Biochemist: The target is Protein yippee-like, from Mesangiospermae: MGKVFVVELDGRSYRCGFCKTHLALPDDLVSRSFHCRRGKAYLFNNVVNITVGDLEERMMISGIHTVADIFCCCCGQIVGWKYEAAYEKSQKYKEGKFVLERGRIVDEIDFSSEVYIDTRPSMSDSEDA

The starting antibody Fv, numbered sequentially along each chain, is: VH: QVQLQESGPGLVKPSETLSLTCTVSGFSISDDFWHWVRQAPGKGLEWLGVIDGDGYTEYNTPFTSRLTISVDTSKNQFSLKLSSVTAADTAVYYCARLNSVYNGHWGQGTLVTVSS VL: EIVLTQSPDFQSVTPKEKVTITCRASQSVYMLLHWYQQKPDQSPKLLIKHADELASGIPSRFSGSGSGTDFTLTINSLEAEDAATYYCQQDLSDPVTFGQGTKLEIK

Predicted starting complex, target first:
Amino acid sequence: MGKVFVVELDGRSYRCGFCKTHLALPDDLVSRSFHCRRGKAYLFNNVVNITVGDLEERMMISGIHTVADIFCCCCGQIVGWKYEAAYEKSQKYKEGKFVLERGRIVDEIDFSSEVYIDTRPSMSDSEDA
Amino acid sequence: QVQLQESGPGLVKPSETLSLTCTVSGFSISDDFWHWVRQAPGKGLEWLGVIDGDGYTEYNTPFTSRLTISVDTSKNQFSLKLSSVTAADTAVYYCARLNSVYNGHWGQGTLVTVSS
Amino acid sequence: EIVLTQSPDFQSVTPKEKVTITCRASQSVYMLLHWYQQKPDQSPKLLIKHADELASGIPSRFSGSGSGTDFTLTINSLEAEDAATYYCQQDLSDPVTFGQGTKLEIK
């Protein structure tokens, strides 16, 4: 019998838009200026409570990257991707970092407002600004 | 090759709306992010905002109440409207593709003067 | 907002001299720092992208260095046509920001 081990984050956090599981802290936010096909995305140094999918090479606006989709460990919804490798020198700062798609998460500050949550099961194919 | 060209009135009265259009050629506007930047006479460059082919926008904070950027993919154009202008809005307005992966591309700029 | 501070604001220089312009970011922008040249009545022209990559068509006397918060633009053996205003720019996060500019004039 296996149970999902959920990390609780102290203070304000970014959460899974579907099940509200804690995903990331503001202190780990690197950039809010990433964009994906379905809207904005946020780059983080670290994200918790996820499972990591298979590595895939993707051609992004900023060049070829090796990435894996990341999924909320509690509900299984895709929430973004992890950069494993960036082939361009200028893009290597992303390696080991995580992207959360804004349309798939909620900011704890915005819990009182209704936010569109993208629930479509699809591979992330986004790019930064 | 990608080219950007600003068009619109060069003179706008105070309190009215400044309206500019950028025409993009040589690249599909749907496939990148498109920026507006301005430069007051003798001053530095000031970023106004960005739009993508799906109409997602981000505006620089001082302009959030007055600025609207829009896109028309059928014409391969994006546009700027700045409402309630004053003399402080007199500047050269540039449209730009700032994606450094593709090298930056700038329009030639258009001077907009706000005067009675 | 990431603030970029250039130094110096102005420099009057003799042809053939080496010129150095610095840009300091208020927080790390990694290598997402770009340099532009702007001559009077012209749009900005990209010189250096990603801190140290020479843009297409730019003379090799221009070079860039740095990462994180401290960046340098260097002009080896200044030419008369290099009289212009130079800006650094970051695009790590919105708002996109520019340095205040460095004006170079020829003595």
């Amino acid at each position: 019998m296996g149970k999902v081990f959920v990390v609780e984050l102290d203070g304000r956090s970014y959460r899974c838009g579907f099940c509200k599981t804690h995903l990331a802290l503001p202190d780990d936010l690197v950039s809010r200026s990433f964009h994906c096909r379905r809207g904005k995305a946020y780059l983080f140094n670290n994200v918790v409570n996820i499972t990591v999918g298979d590595l895939e090479e993707r051609m992004m606006i900023s060049g070829i990257h090796t990435v894996a989709d990341i999924f909320c460990c509690c509900c299984g919804q895709i929430v973004g991707w992890k950069y494993e490798a960036a082939y361009e020198k200028s893009q290597k700062y992303k390696e080991g970092k995580f992207v959360l798609e804004r349309g798939r998460i909620v900011d704890e500050i915005d819990f009182s407002s209704e936010v569109y949550i993208d629930t479509r099961p699809s591979m992330s194919d986004s790019e930064d600004a | 090759q990608v080219q950007l060209q600003e068009s619109g009135p060069g003179l706008v009265k105070p309190s009215e709306t400044l309206s500019l259009t950028c025409t993009v050629s040589g690249f599909s506007i749907s496939d990148d992010f498109w920026h507006w930047v301005r430069q007051a006479p003798g001053k530095g460059l000031e970023w106004l905002g960005v739009i993508d082919g799906d109409g997602y926008t981000e505006y620089n904070t001082p302009f959030t109440s007055r600025l609207t950027i829009s896109v028309d993919t059928s014409k391969n154009q994006f546009s700027l409207k700045l409402s309630s202008v004053t003399a402080a809005d007199t500047a050269v307005y540039y449209c730009a593709r700032l994606n450094s992966v593709y090298n930056g591309h700038w329009g030639q700029g258009t001077l907009v003067t706000v005067s009675s | 907002e990431i603030v970029l501070t250039q130094s110096p604001d102005f420099q009057s220089v003799t042809p053939k001299e080496k010129v150095t312009i610095t840009c300091r970011a208020s927080q790390s922008v990694y290598m997402l720092l770009h340099w532009y040249q702007q001559k009077p009545d012209q749009s900005p022209k990209l010189l250096i992208k990603h801190a140290d990559e020479l843009a297409s068509g730019i003379p090799s006397r221009f070079s860039g260095s740095g990462s994180g918060t401290d960046f340098t633009l260097t002009i080896n053996s200044l030419e008369a046509e290099d009289a212009a205003t130079y800006y650094c720019q970051q695009d790590l996060s919105d708002p996109v920001t520019f340095g205040q500019g460095t004006k170079l004039e020829i003595k």

Structural biologist: All structures and binding outcomes here are computational estimates, and none has been measured.

Biochemist: The first design is heavy E58Q with light H50N/L92W. Heavy Glu58 forms a salt bridge with target Lys40, and light His50 hydrogen-bonds to target Ser90. Light Leu92 packs against target Ser31 and Tyr93, its backbone bonding to the serine. True or false: this variant and the starting template bind about equally?

Structural biologist: False; it is predicted to bind far worse. No reliable pose emerges. Neutralizing the glutamate or crowding in a tryptophan could be responsible, but their effects can't be separated.

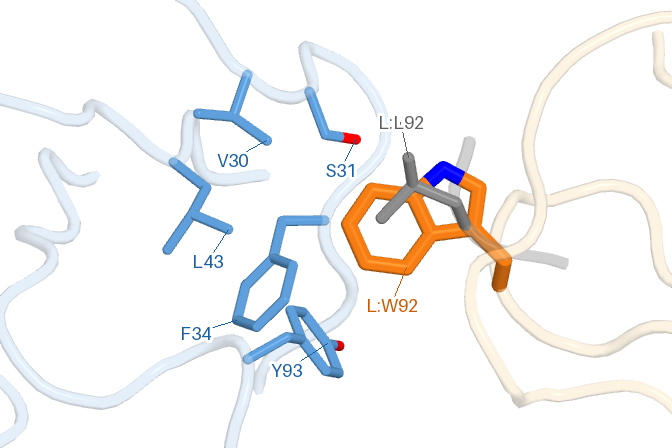
Light L92W near target Val30, Ser31 and Tyr93, with the old side chain gray, the new one orange and target residues blue. Here and below, any dashes link polar atoms that lie close in one sampled model; a bond that most other predictions lack is treated as absent in the text.

Biochemist: Heavy Asn99, in CDR-H3, only grazes target Ile61. Is N99V a gain-of-affinity substitution?

Structural biologist: No, predicted affinity is about unchanged, so the template stays. Valine finds no lasting contact, and there was probably little to lose.

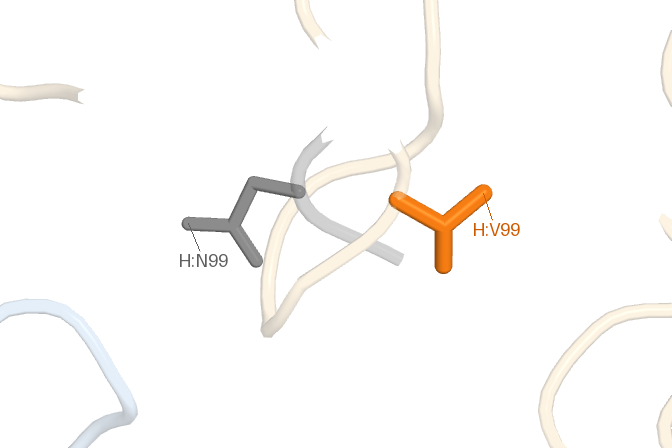
Heavy N99V, with no target residue close enough to draw.

Biochemist: What does heavy E58Y with light Y30I/L32W/D94S do to affinity? Heavy Glu58 pairs with target Lys40. Light Tyr30 touches target Val30 and Tyr93, light Leu32 shares that tyrosine, and light Asp94 meets target Ser33.

Structural biologist: It lowers predicted affinity sharply. The placement is uncertain, though removing two acids near a basic stretch of the target may hurt.

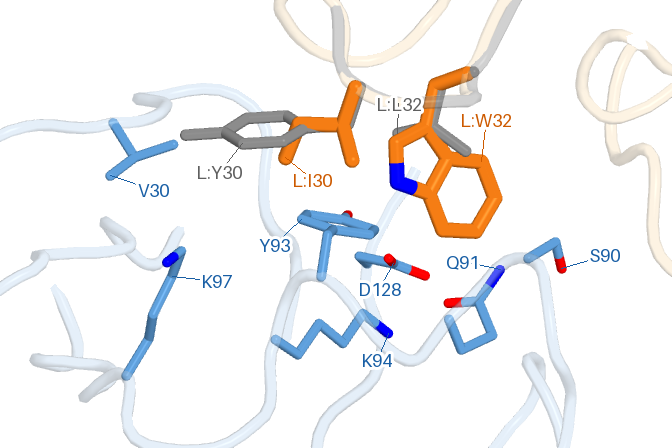
Light Y30I/L32W near target Val30, Ser90 and Tyr93.

Biochemist: Classify heavy Y56T with light L32F/S93L/D94H: enhancing, neutral or detrimental? Heavy Tyr56 rests on target Gly39, light Leu32 on target Tyr93, and light Asp94 on target Ser33. Light Ser93 brushes target Ser31 and Ser33.

Structural biologist: Strongly detrimental in the prediction. Without a dependable pose, the contacts can't explain why.

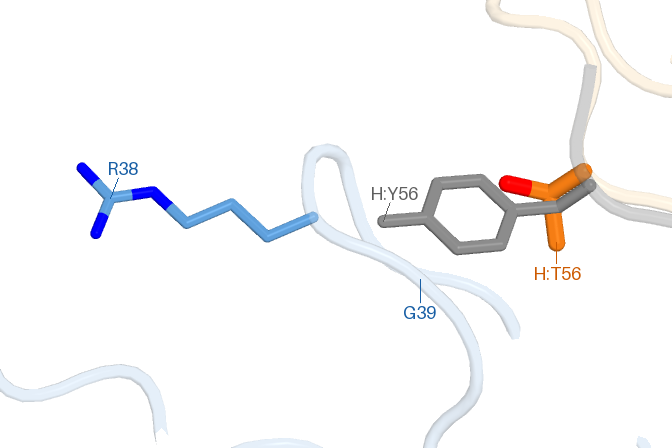
Heavy Y56T beside target Arg38 and Gly39.

Biochemist: Take heavy F33V/Y102L with light D52S/S93Y. Heavy Phe33 lies against target His35, and light Asp52 pairs with target Lys89. Heavy Tyr102 and light Ser93 make only glancing contacts. Is it true that binding stays about equal?

Structural biologist: No, modelled binding is far worse, with no settled pose. Losing an aromatic contact and a salt bridge is a plausible cause.

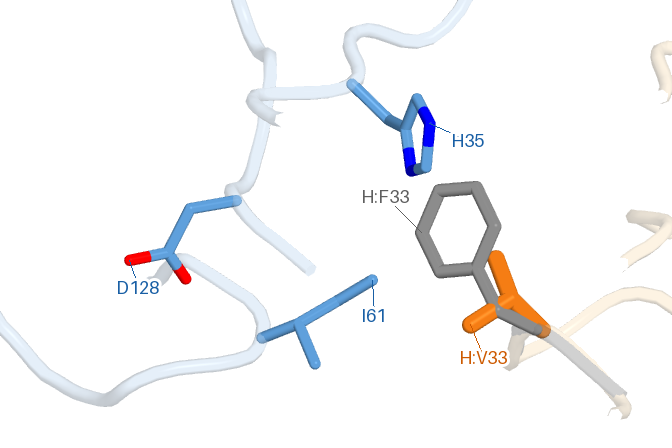
Heavy F33V near target His35 and Ile61.

Biochemist: Does heavy Y56R/V101I with light Y30H/S93T gain affinity? The heavy residues contact target Gly39 and Ser62, respectively. Light Tyr30 covers target Val30 and Tyr93, while light Ser93 skims target Ser31 and Ser33.

Structural biologist: No, predicted affinity falls. The pose is unreliable, but arginine may be unwelcome beside target Arg37, Arg38 and Lys40.

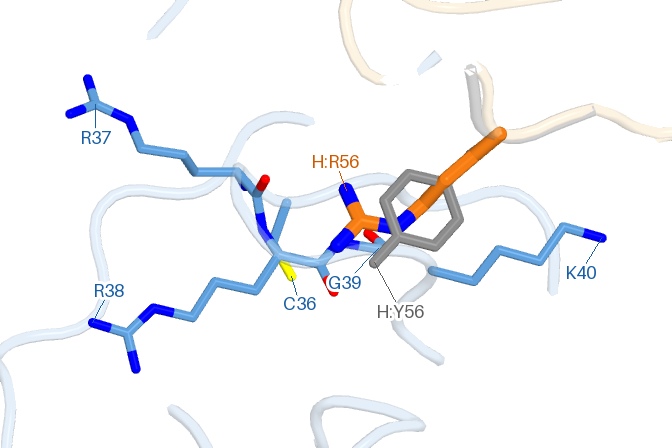
Heavy Y56R near target Arg37, Arg38, Gly39 and Lys40.

Biochemist: Tell me what light S93D does alone. That CDR-L3 serine hardly reaches target Ser31 and Ser33.

Structural biologist: It raises predicted affinity, and this becomes the template. Light Asp93 packs against target Ser31, hydrogen-bonds to the backbone of target Arg32 and forms a salt bridge with its side chain. Light Asp94 also gains a bridge to target Lys40. The added carboxylate appears to complement this basic patch.

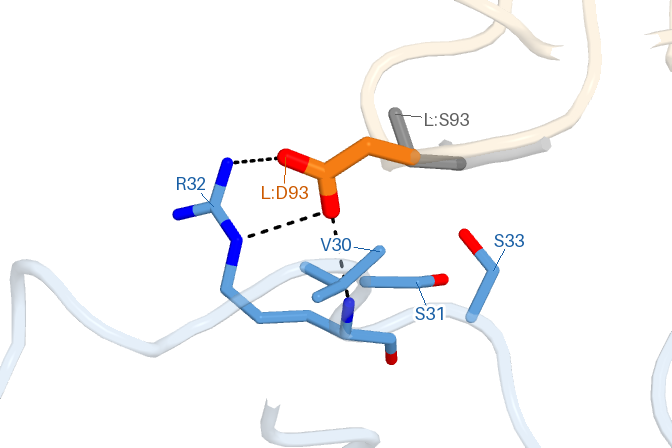
Light S93D beside target Ser31, Arg32 and Ser33.

Biochemist: How would you classify heavy D31W with light L32H/L92S/D94L? Heavy Asp31 has no stable contact. Light Leu32 touches target Tyr93, light Leu92 touches target Ser31, and light Asp94 engages target Arg32, Ser33 and Lys40.

Structural biologist: Severely detrimental, as computed. No trustworthy pose remains; leucine's inability to replace the aspartate's polar side-chain bonds may contribute.

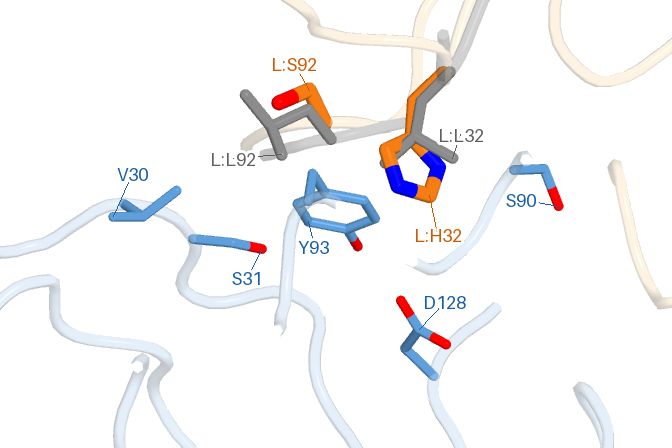
Light L32H/L92S near target Val30, Ser31 and Tyr93.

Biochemist: In this template, heavy Glu58 in CDR-H2 scarcely meets target Lys40. True or false: E58D binds about equally?

Structural biologist: True, by prediction, and it isn't kept. The pose shifts and heavy Asp58 forms a salt bridge with target Lys40, but light Asp94 loses its own, and heavy Val101 leaves target Ile61. The gains and losses may cancel.

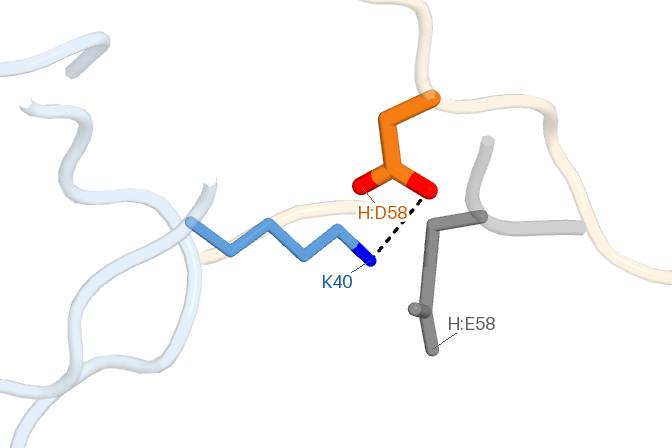
Heavy E58D beside target Lys40.

Biochemist: Does heavy V101I/Y102N with light M31I/D93T improve affinity? Both heavy residues touch target Ile61, with the valine also on target Ser62. Light Met31 meets target Lys89, and light Asp93 pairs with target Arg32.

Structural biologist: No, predicted affinity drops steeply. Light Thr93 keeps the bond to target Arg32's backbone but loses the salt bridge. Both heavy positions let go of target Ile61, and light Ile31 touches target Ser90 instead. Lost charge pairing and hydrophobic packing probably both matter.

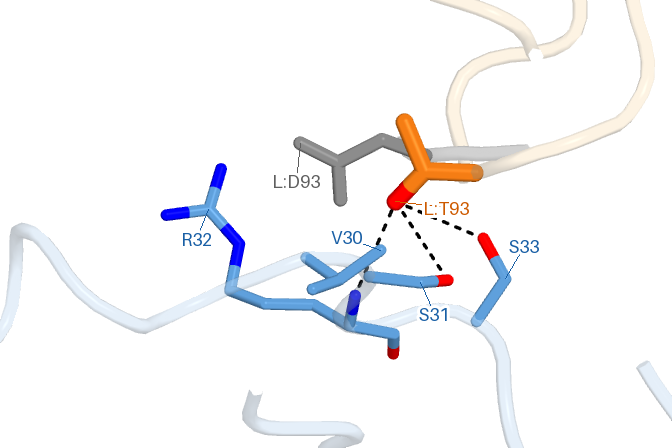
Light D93T beside target Ser31, Arg32 and Ser33.

Biochemist: What does heavy F33V with light Y30G/D93Y do? Heavy Phe33 contacts target His35, light Tyr30 contacts target Val30 and Tyr93, and light Asp93 holds target Arg32.

Structural biologist: It greatly lowers expected affinity and leaves the pose unresolved. Stripping two packing rings and a charge pair likely removes too much support.

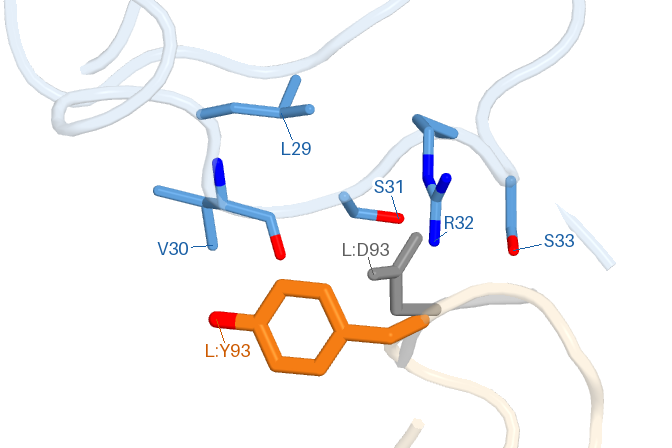
Light D93Y near target Val30, Ser31 and Arg32.

Biochemist: Is light Y30L/H50F/D93N/D94Y enhancing, neutral or detrimental? Light Tyr30 sits on target Val30 and Tyr93, and light His50 on target Ser90. The aspartates pair with target Arg32 and Lys40.

Structural biologist: Predicted to be highly detrimental. There's no convincing pose, but neither CDR-L3 replacement can form a salt bridge, which may explain some of the loss.

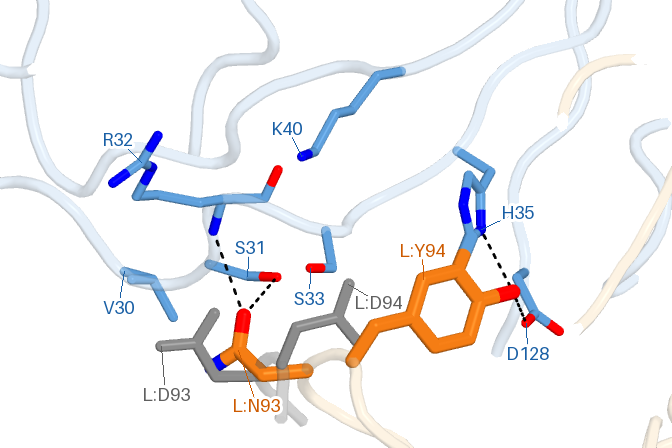
Light D93N/D94Y near target Arg32, Ser33 and Lys40.

Biochemist: Consider heavy F33M/Y56F/G104Q with light D52E. Heavy Phe33 touches target His35, heavy Tyr56 now touches target Lys40 and hydrogen-bonds to target Arg102, and heavy Gly104 has no consistent partner. Light Asp52 pairs with target Lys89. Binding is about equal: true or false?

Structural biologist: False; it is predicted to bind better and becomes the template. Heavy Met33 reaches target His35 and Lys40, heavy Phe56 keeps its packing without the hydrogen bond, and heavy Gln104 stays unengaged. Light Glu52 preserves the salt bridge. Light Met31 gains target Ser90, while light Tyr30 and Leu92 lose some packing. Flexible methionine may fit better, but no substitution can be credited alone.

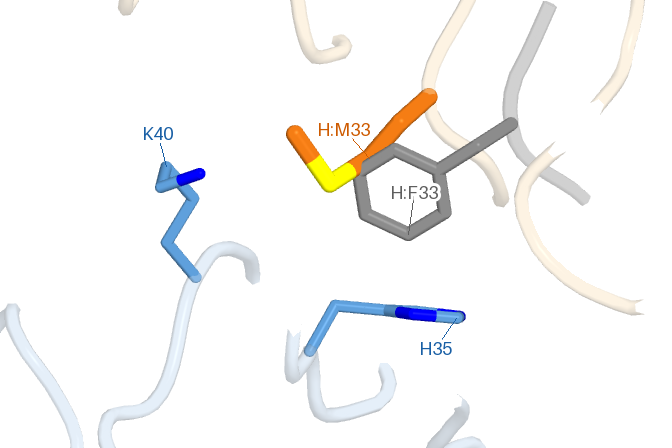
Heavy F33M beside target His35 and Lys40.

Biochemist: Is heavy E58D with light L32N/D94N a gain in affinity? Heavy Glu58 now pairs with target Arg32. Light Leu32 touches target Tyr93, and light Asp94 bonds to target Arg32, Ser33 and Lys40.

Structural biologist: Yes, modelled affinity improves, making this the template. In a shifted pose, heavy Asp58 takes over target Lys40, light Asn94 keeps only packing against target Ser33, and light Asn32 still meets target Tyr93. Heavy Asp52 gains a hydrogen bond to target His35, heavy Met33 trades target Lys40 for Ile61, and light Met31 loses its packing. Since E58D alone was neutral earlier, the benefit seems to depend on the accompanying changes.

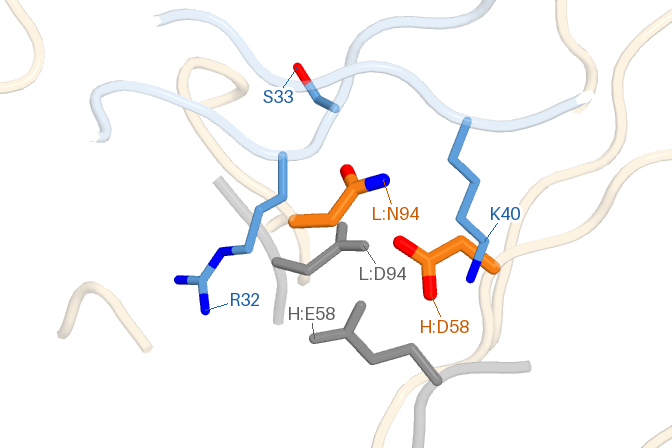
Light D94N and heavy E58D near target Arg32, Ser33 and Lys40.

Biochemist: What happens to affinity with heavy N99Q and light N32Q/D93E? Heavy Asn99 now hydrogen-bonds to target Ile61's backbone. Light Asn32 touches target Tyr93, and light Asp93 pairs with target Arg32.

Structural biologist: It is predicted to fall. Both light positions keep their partners, and light His50 gains a hydrogen bond to target Ser90, but heavy Gln99 loses the backbone bond. Its extra methylene may misplace the amide.

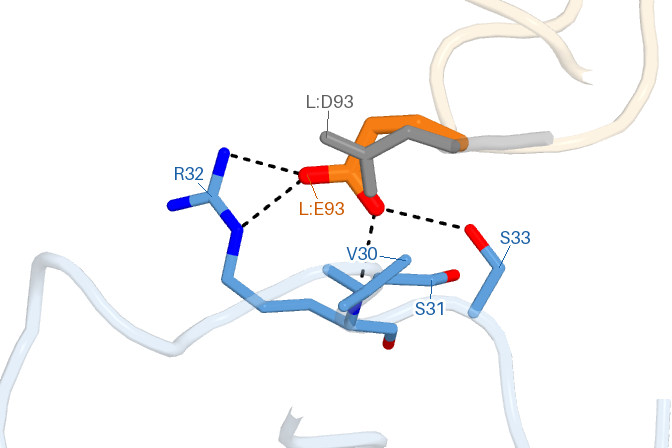
Light D93E beside target Ser31 and Arg32.

Biochemist: Classify light L92D. The leucine packs against target Tyr93, and its backbone bonds to target Ser31 and Ser33.

Structural biologist: Strongly detrimental to predicted binding, with no credible pose. A carboxylate probably pays heavily for shedding water where leucine made a hydrophobic contact.

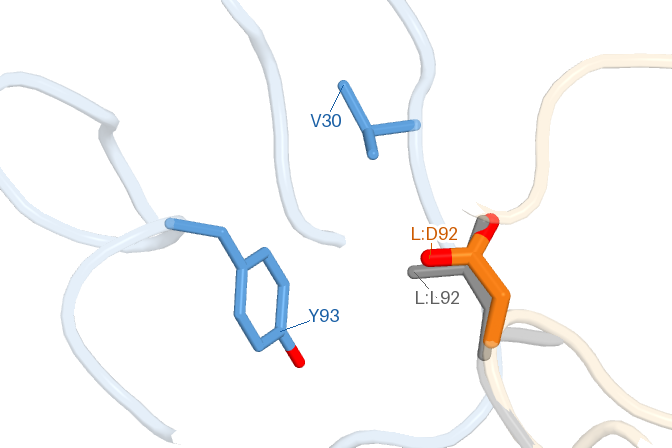
Light L92D near target Val30 and Tyr93.

Biochemist: Which design is best overall?

Structural biologist: The one carrying heavy F33M/Y56F/E58D/G104Q and light L32N/D52E/S93D/D94N. It is predicted to bind far better than the start, with moderate confidence in its interface: VH: QVQLQESGPGLVKPSETLSLTCTVSGFSISDDMWHWVRQAPGKGLEWLGVIDGDGFTDYNTPFTSRLTISVDTSKNQFSLKLSSVTAADTAVYYCARLNSVYNQHWGQGTLVTVSS VL: EIVLTQSPDFQSVTPKEKVTITCRASQSVYMNLHWYQQKPDQSPKLLIKHAEELASGIPSRFSGSGSGTDFTLTINSLEAEDAATYYCQQDLDNPVTFGQGTKLEIK

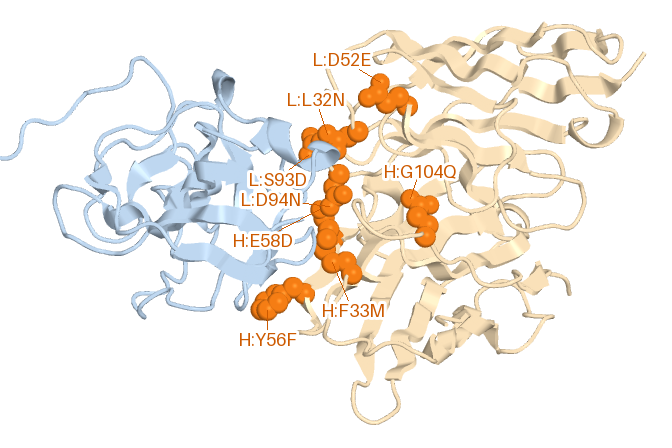
The whole final complex, target pale blue and binder pale orange, with side chains that differ from the start as orange spheres.

Biochemist: What does this target want from a binder?

Structural biologist: The predictions favor well-placed acids: light Asp93 for target Arg32, heavy Asp58 for target Lys40, and light Glu52 for target Lys89. Only the first shows a benefit in isolation.

They also favor hydrophobic or aromatic packing: light Leu92 and Tyr30 around target Tyr93, heavy Met33 on target His35 and Ile61, heavy Phe56 along target Arg38 and Gly39, and heavy Val101 at target Ser62. Short polar side chains at heavy Asp52 and Asn99 supply hydrogen bonds.

They argue against an acid at light 92. Less certainly, because the substitutions came in groups, they disfavor neutralizing light Asp93, shrinking heavy 33 or light 30, and putting a positive charge at heavy 56.